# Reading a nanobody interface on a bacterial cupin domain, one substitution at a time

The target is a cupin type-2 domain-containing protein from Bacteria.

Target sequence: MTSPTLESFTAQSLDEGFDEIIVREWTADLKLDTHTHPFDVSAYVARGEYWLTLGEEVKHLQAGDFFRLARDVPHAELYGSEGATVWVARAN

Starting nanobody, the binder, with residues numbered sequentially along the chain: QVQLVESGGGLVQAGDSLTLSCAASGRTSGLLSAGWFRQHPGKEREFVASIVLVIGRTYYADSVKGRFTISRDDVKNMVYLQMNSLKPEDTAVYYCAAALIIYVNWRPENVDYWGQGTQVTVSS

Co-folded model of the target and the binder:
């Protein structure tokens, strides 16, 4: 599987029924405490890295990784020393 | 930080065509969506058409579908609205709009930048 571009990520996400696309630039060492969101997420890490905590599990996400998270699932985040760029599709 | 300037409005007769243009300037690199809203006298702004800048995908309000076409020129930072088969009901101030987020279902509160508007009047 080749790495997506913002173009291919956007087109595929809209075709799958996601209705919002955001490019997130996260700052270095940002810590987001446990929270939820009322929408499903499909994400691609374009640059940098972060650690996603799901209950007792921690997932290391870095450039090239895809991630999906259903609405209302509690999670926490810690961003790496270079921050991260994450392309996010949301389904409301 | 982003300035949008509309042009091309005017007075036309029902059945005529008109092209609106929107020039974007300033820090445009973060914009993901562009489009048009319109405001009838005494009413709130309503969605007309939008384009997803990175891929060129377009969306239209039902009232204009088949008559209006949105397009863009990325080299010139221009967005166009071709309005065909104009009706008196299309009379409104037309606003260019831009956003930092892609929305399938645009609403006025989702718009990050507005133009000053251009009047379109369609006489019967």
């Amino acid at each position: 599987m080749t790495s997506p571009t913002l173009e291919s990520f956007t087109a595929q996400s809209l075709d799958e029924g996601f209705d919002e696309i955001i490019v997130r630039e996260w700052t270095a060492d940002l810590k987001l405490d446990t929270h939820t969101h009322p929408f499903d997420v499909s994400a691609y890490v374009a640059r940098g890295e972060y650690w996603l905590t799901l209950g007792e599990e921690v997932k290391h996400l870095q450039a090239g990784d895809f991630f999906r998270l259903a609405r209302d699932v509690p999670h926490a985040e810690l961003y790496g020393s270079e921050g991260a760029t994450v392309w996010v599709a949301r389904a409301n | 930080q982003v300035q949008l300037v509309e042009s091309g409005g005017g007075l036309v007769q029902a059945g005529d065509s008109l092209t609106l243009s929107c020039a974007a300037s300033g820090r445009t690199s973060g914009l993901l969506s562009a489009g048009w809203f319109r405001q009838h006298p005494g009413k709130e702004r309503e969605f007309v058409a939008s384009i997803v800048l990175v891929i060129g995908r377009t969306y239209y309000a039902d009232s204009v579908k088949g008559r209006f076409t949105i397009s863009r020129d990325d080299v010139k930072n221009m967005v166009y609205l071709q309005m065909n088969s104009l009706k008196p009901e299309d009379t409104a101030v037309y606003y260019c709009a831009a956003a930092l987020i892609i929305y399938v279902n645009w609403r006025p509160e989702n718009v990050d930048y507005w133009g000053q508007g251009t009047q379109v009047t369609v006489s019967s």

Every structure here, and the effect of every sequence change, was inferred by a structure prediction model from how it judged the interface; none of it was measured.

## CDR2 at the helix and CDR3 at the strand

The first variant carried two substitutions in the binder, V54Y in CDR2 and V104F in CDR3. Once both were considered, binding to the target was expected to decrease sharply relative to the baseline, which stayed as it was. In the baseline, V54 rested on the target's helix residues E7 and T10, while V104 lay against the target's D19 and shared a backbone-to-backbone hydrogen bond with it. Neither new aromatic side chain could be placed reliably. Both are much bulkier than valine, so poor fit is a reasonable inference, but the pair does not show which one did the damage.

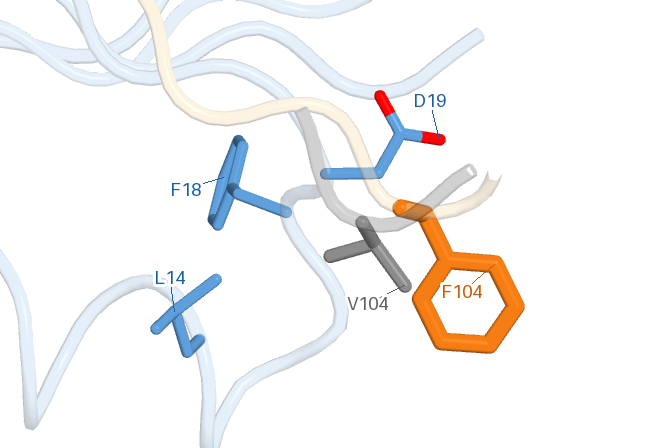
Close-up of V104F, with the old side chain in gray, the new one in orange and the target's L14, F18 and D19 in blue. Here and below, any dashes link polar atoms that lie close in one sampled model; the description keeps to bonds found in a majority of the models.

The next variant changed two CDR3 neighbors, I101T and I102V. With both made, the nanobody was predicted to grip the target more tightly than the baseline did, and the pair was carried forward. I101 had packed against the target's I22; T101 only grazed E20, I21 and I22. I102 had covered the target's I21, and V102 kept that contact and the backbone-to-backbone hydrogen bond to I21 while also reaching L14 on the helix. Smaller side chains may suit this stretch better, though the gain belongs to the pair and cannot be divided between them.

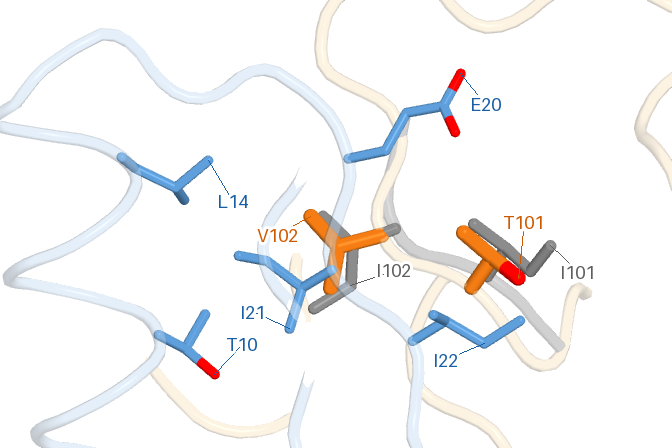
Close-up of I101T and I102V beside the target's T10, L14, E20, I21 and I22.

V54I in CDR2 was then combined with W106F in CDR3. Against the target, this form was predicted to perform on a par with the baseline, which was retained. V54 now sat against the target's L6 and T10, and I54 touched those two and E7 as well. Position 106 had no lasting contact with the target as either tryptophan or phenylalanine, and the binder's T101 settled onto I22. Isoleucine adds only a little greasy surface to valine, which fits a small effect, but a gain at one position could have hidden a loss at the other.

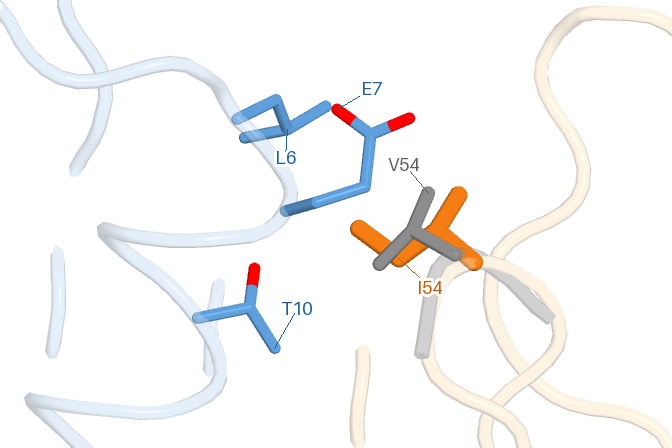
Close-up of V54I beside the target's L6, E7 and T10.

## The neighboring contacts at I55 and V104

I55H replaced a greasy CDR2 side chain with a polar ring. Once this variant was considered, binding was expected to decrease markedly relative to the baseline, so I55 stayed. I55 had nestled against E7, T10 and A11 on the target's helix; H55 kept only A11. The likely reason is that histidine, being more polar, was a poor substitute for isoleucine's greasy surface.

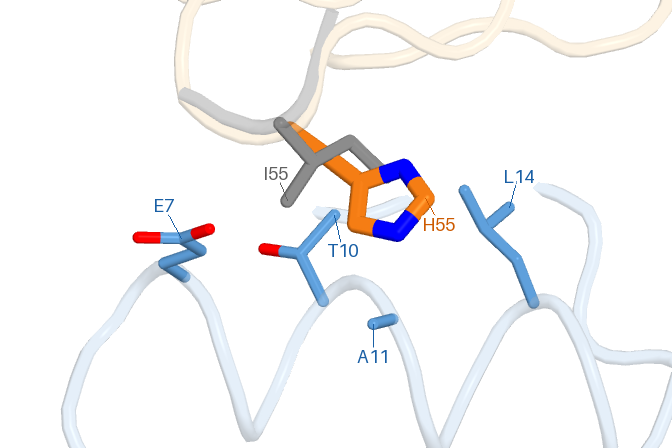
Close-up of I55H beside the target's E7, T10, A11 and L14.

V104D put an acid in CDR3. Once it was made, the nanobody was predicted to grip the target far more loosely than the baseline did, and V104 was kept. The listed contacts did not change: D104 still lay against the target's D19 and still shared the backbone-to-backbone hydrogen bond. What changed was the charge. D104 and D19 are both normally negative, so repulsion between them is a plausible inference.

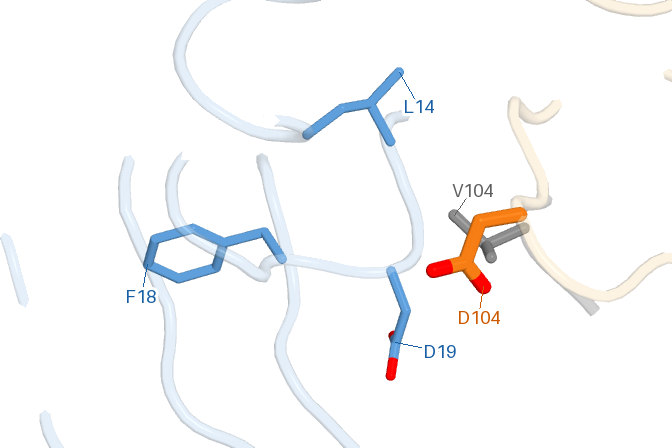
Close-up of V104D beside the target's L14, F18 and D19.

I55F returned to the CDR2 position, this time with a large aromatic side chain. Against the target, this form was predicted to perform far worse than the baseline, and I55 stayed again. F55 kept all of isoleucine's partners, E7, T10 and A11, and added the target's L14. More contact did not bring a better prediction. Phenylalanine's bulk and flat ring may simply fit this spot less well than isoleucine's compact, branched shape.

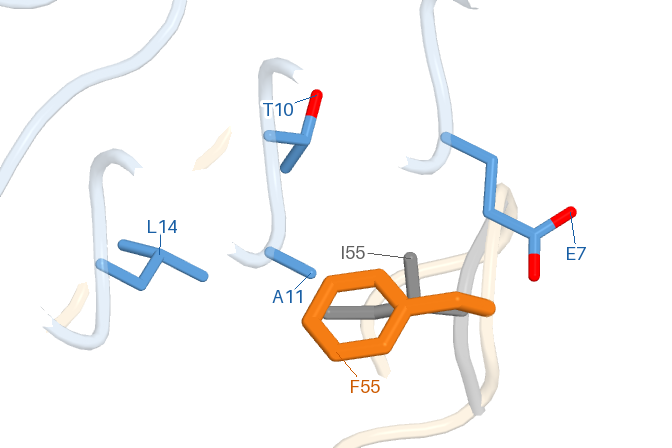
Close-up of I55F beside the target's E7, T10, A11 and L14.

## The CDR3 run from T101 to Y103

V102F and Y103P came together. Once this variant was considered, binding was expected to fall steeply relative to the baseline, which was left unchanged. V102 had bridged the target's L14 and I21 and held a backbone-to-backbone hydrogen bond to I21, while Y103 had covered E20. Neither replacement could be placed with confidence. Phenylalanine is bulkier than valine and proline stiffens the backbone, so either could have disturbed the loop; the pair does not separate them.

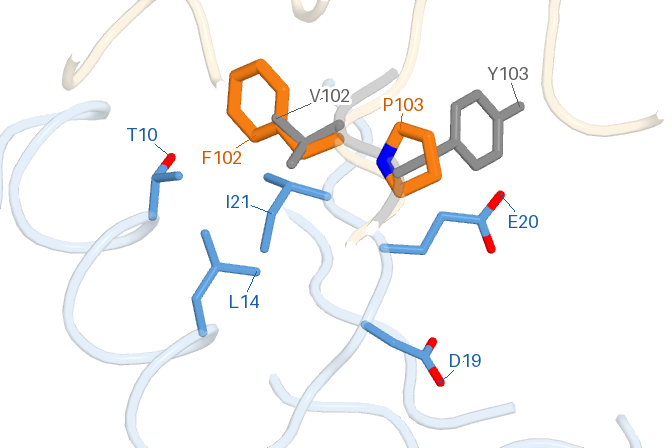
Close-up of V102F and Y103P beside the target's T10, L14, D19, E20 and I21.

Y103H tested position 103 alone. Once it was made, the nanobody was predicted to grip the target more loosely than the baseline did, a plain loss rather than a collapse, and Y103 was kept. H103 still rested on the target's E20, and the binder's T101 gained contact with I22. The contacts therefore do not account for the drop, though histidine's smaller ring may have offered less surface than tyrosine's.

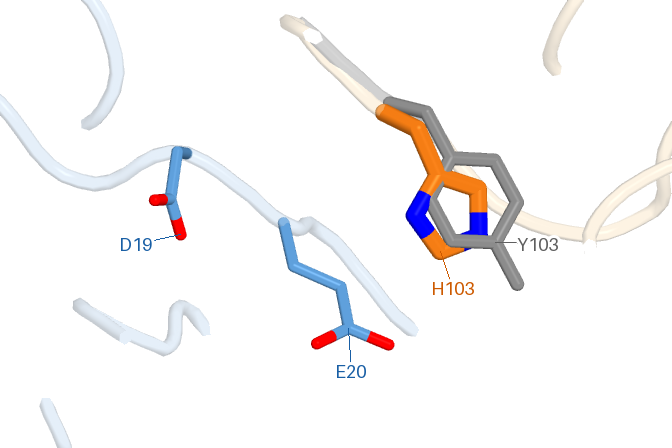
Close-up of Y103H beside the target's D19 and E20.

T101L restored a greasy side chain at position 101. Against the target, this form was predicted to perform far worse than the baseline, so T101 stayed. Threonine had only skimmed E20, I21 and I22, whereas L101 packed firmly against I22, as the original isoleucine had. That contact was evidently not enough. A smaller, more polar residue seems to suit this position better than a large greasy one.

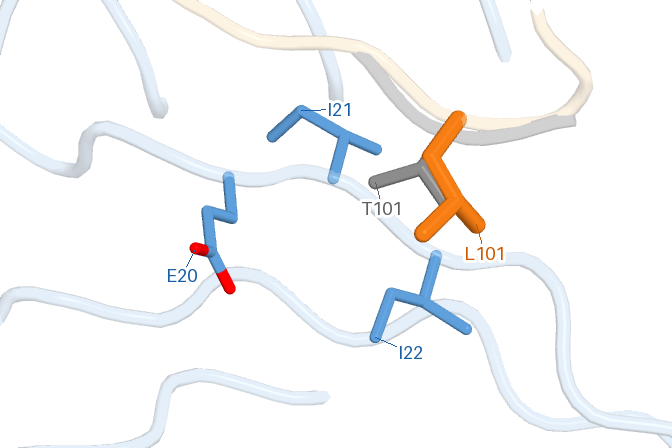
Close-up of T101L beside the target's E20, I21 and I22.

## CDR1 at L32, CDR2 at R57 and the strand contact at V102

L32N made a CDR1 side chain polar. Once this variant was considered, binding was expected to decrease greatly relative to the baseline, and L32 remained. L32 had lightly brushed the target's L6, I21 and V23; N32 kept only a slight touch on V23, while the binder's T101 moved onto I22. Those target neighbors are all greasy, so a polar asparagine was probably a poor match, although such light contacts hardly explain so large a loss.

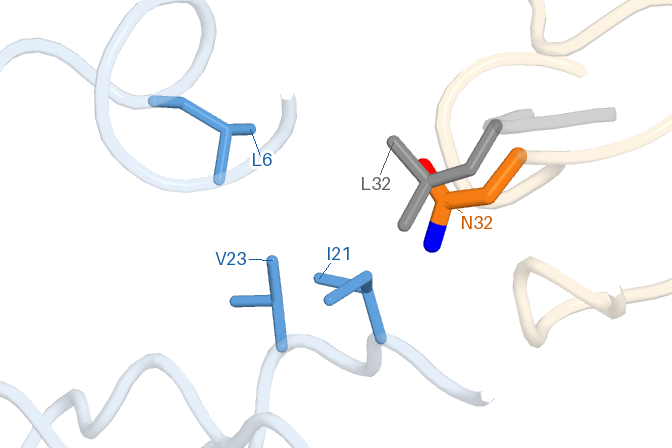
Close-up of L32N beside the target's L6, I21 and V23.

L32F was next paired with R57Y in CDR2. Once both were made, the nanobody was predicted to grip the target far more loosely than the baseline did, and neither was kept. R57 had lain along the target's L14 and formed a salt bridge with D15. Tyrosine cannot supply that positive charge, which may have contributed, but neither new side chain could be positioned reliably and the effect of L32F was not isolated.

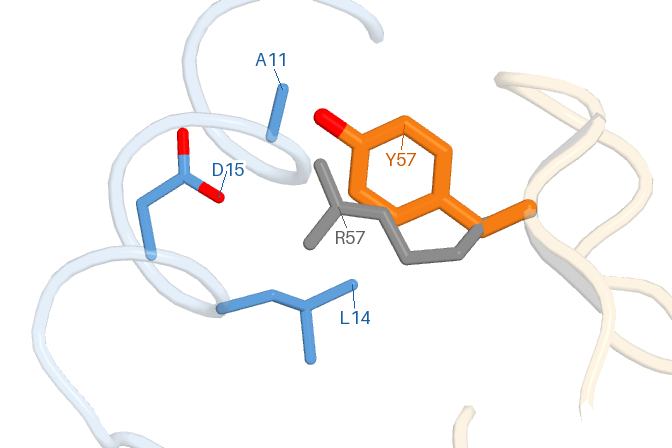
Close-up of R57Y beside the target's A11, L14 and D15.

V102K placed a long, charged side chain at position 102. Against the target, this form was predicted to perform far worse than the baseline, so V102 stayed. Valine had covered the target's L14 and I21 and held its backbone-to-backbone hydrogen bond to I21; no dependable placement emerged for K102. A positive charge is a likely mismatch for those two greasy neighbors.

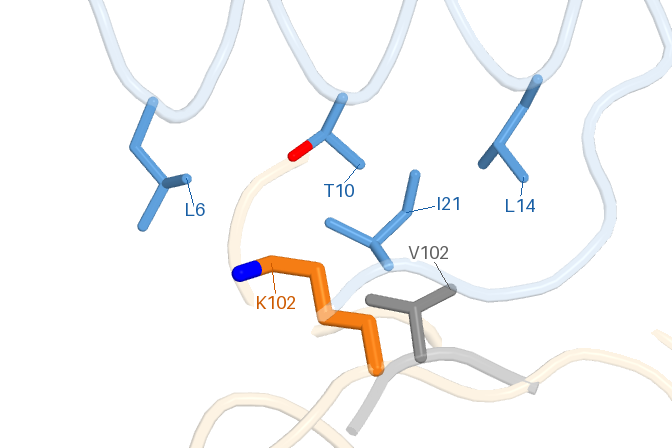
Close-up of V102K beside the target's L6, T10, L14 and I21.

L32Y and R57K revisited the CDR1 and CDR2 pair. Once this variant was considered, binding was expected to decrease relative to the baseline, though not drastically, and the baseline stood. Y32 gained a good deal: packing against the target's L6, I21 and I22, and a hydrogen bond to T10. K57, however, lost the salt bridge to D15 and merely grazed L14. Losing arginine's contacts may have outweighed the gains at Y32, but the two were not tested apart.

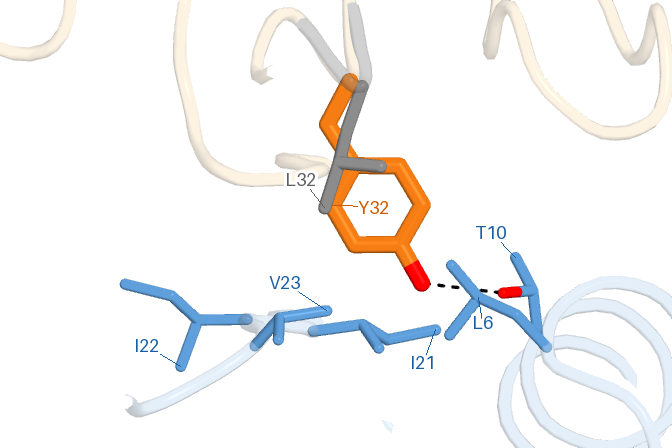
Close-up of L32Y beside the target's L6, T10, I21, I22 and V23.

## S33 in CDR1 and the CDR2 and CDR3 edges

S33L in CDR1 was joined with V54I in CDR2. Once both were made, the nanobody was predicted to grip the target more tightly than the baseline did, and both were carried forward. Position 33 had no lasting contact with the target before or after. I54 kept valine's contacts with L6 and T10 and added E7. The extra greasy surface at I54 may have helped, but V54I had made no clear difference beside W106F, so the credit remains shared.

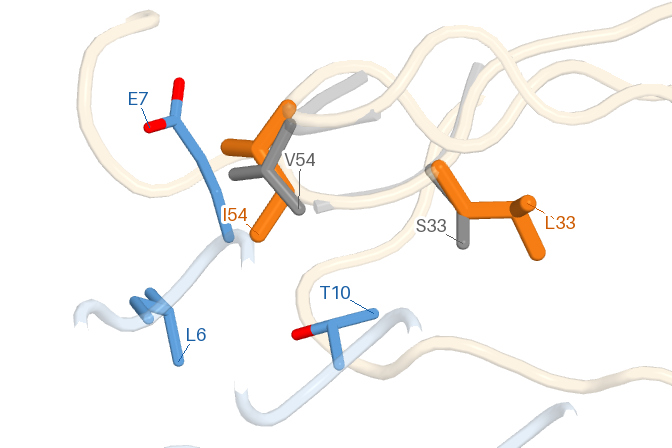
Close-up of S33L and V54I beside the target's L6, E7 and T10.

Y59F in CDR2 was combined with Y103W in CDR3. Against the target, this form was predicted to perform on a par with the baseline, which was kept. Y59 had barely reached the target's L14, and F59 had no steady contact. W103 covered E20 much as Y103 had. Both 103 side chains are large and aromatic, which may be why the exchange was tolerated, unless opposing effects cancelled.

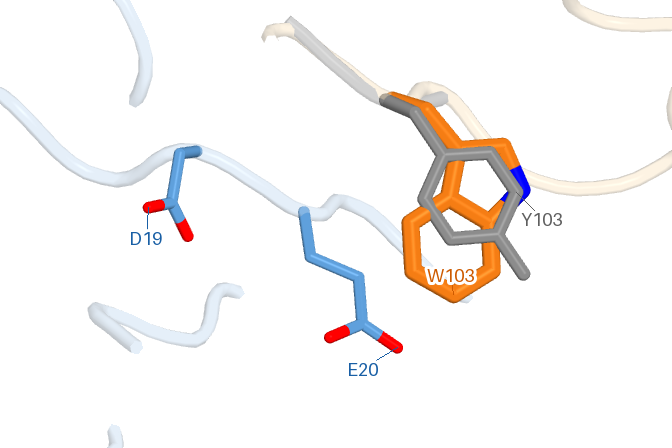
Close-up of Y103W beside the target's D19 and E20.

R57N tested the CDR2 arginine by itself. Once this variant was considered, binding was expected to decrease relative to the baseline, and R57 stayed. N57 lost the salt bridge to the target's D15 and only skimmed L14; the binder's V102 also let go of L14. Asparagine is shorter and uncharged, so losing the arginine's charge and reach is the likeliest explanation.

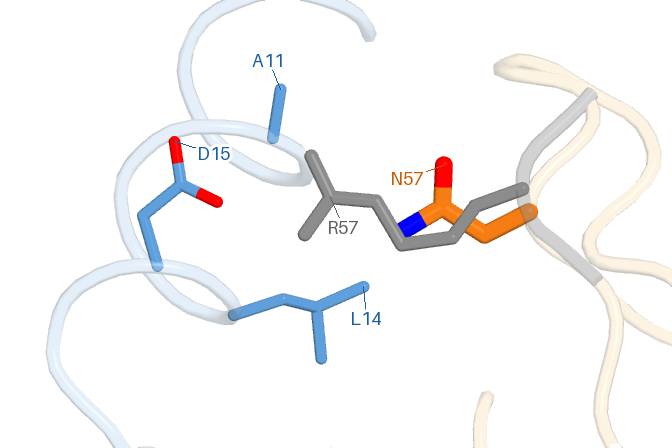
Close-up of R57N beside the target's A11, L14 and D15.

V102I and Y103H were made together in CDR3. With both in place, the nanobody was predicted to grip the target about as tightly as the baseline did, and the baseline was retained. I102 kept its packing and backbone-to-backbone hydrogen bond with the target's I21 but gave up L14. H103 stayed against E20 and added a hydrogen bond to it. That new bond may have offset the lost contact, though the pair leaves this open.

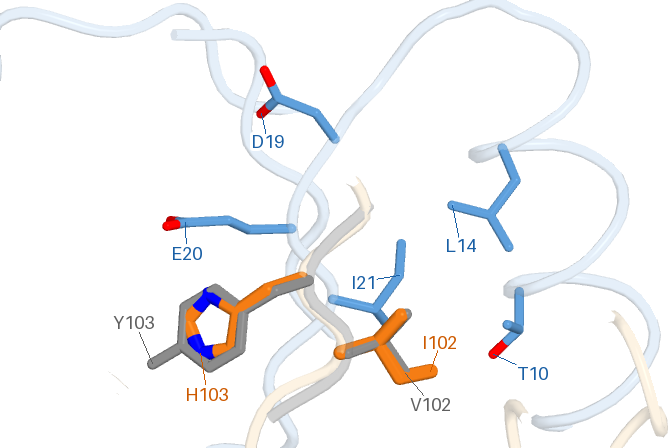
Close-up of V102I and Y103H beside the target's T10, L14, D19, E20 and I21.

G30D introduced an acid in CDR1. Against the target, this form was predicted to perform better than the baseline, and D30 was carried forward. Neither glycine nor aspartate had a steady contact with the target, so the contacts do not explain the gain.

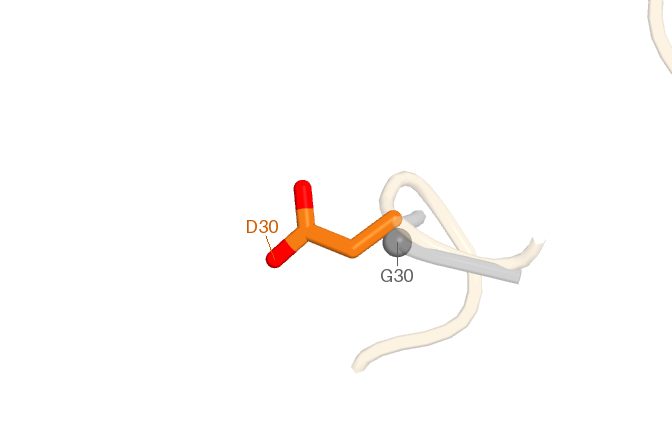
Close-up of G30D, where no target residue is close enough to be drawn.

## The assembled interface

The overall best design was therefore the G30D variant, which also carried S33L, V54I, I101T and I102V. It was predicted to bind far better than the starting nanobody.

Final nanobody sequence: QVQLVESGGGLVQAGDSLTLSCAASGRTSDLLLAGWFRQHPGKEREFVASIVLIIGRTYYADSVKGRFTISRDDVKNMVYLQMNSLKPEDTAVYYCAAALTVYVNWRPENVDYWGQGTQVTVSS

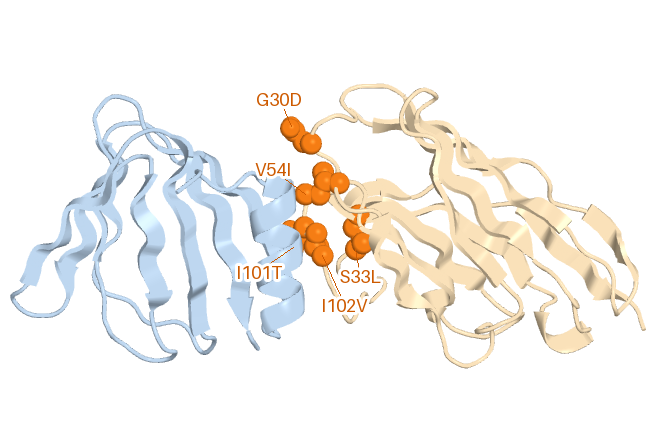
The whole final complex, with the target in pale blue, the binder in pale orange and the side chains that differ from the start as orange spheres.

## What this target wants from a binder

The predictions favor a nanobody that covers the target's helix with CDR2 and runs CDR3 along its strand. Against L6, E7, T10 and A11, they favor compact, greasy side chains: isoleucine at 55, where histidine and phenylalanine both fared far worse, and isoleucine or valine at 54. Beside L14 and D15, position 57 calls for arginine; asparagine alone weakened the prediction, and lysine and tyrosine did no better in pairs.

Along the strand, threonine at 101 is favored over leucine. Valine at 102 suits L14 and I21, isoleucine may be tolerated, and lysine should be avoided. A large aromatic at 103 suits E20; histidine alone was worse, though it held level beside I102. At 104, valine fits next to D19, and an acid there is best avoided.

In CDR1, leucine at 32 is favored over asparagine, while the aromatic replacements were never tested alone. L33 and D30 accompanied predicted gains without touching the target, L33 only alongside I54. The broader lesson is that added contacts are not enough: F55 and L101 both gained them and were still predicted to bind far worse.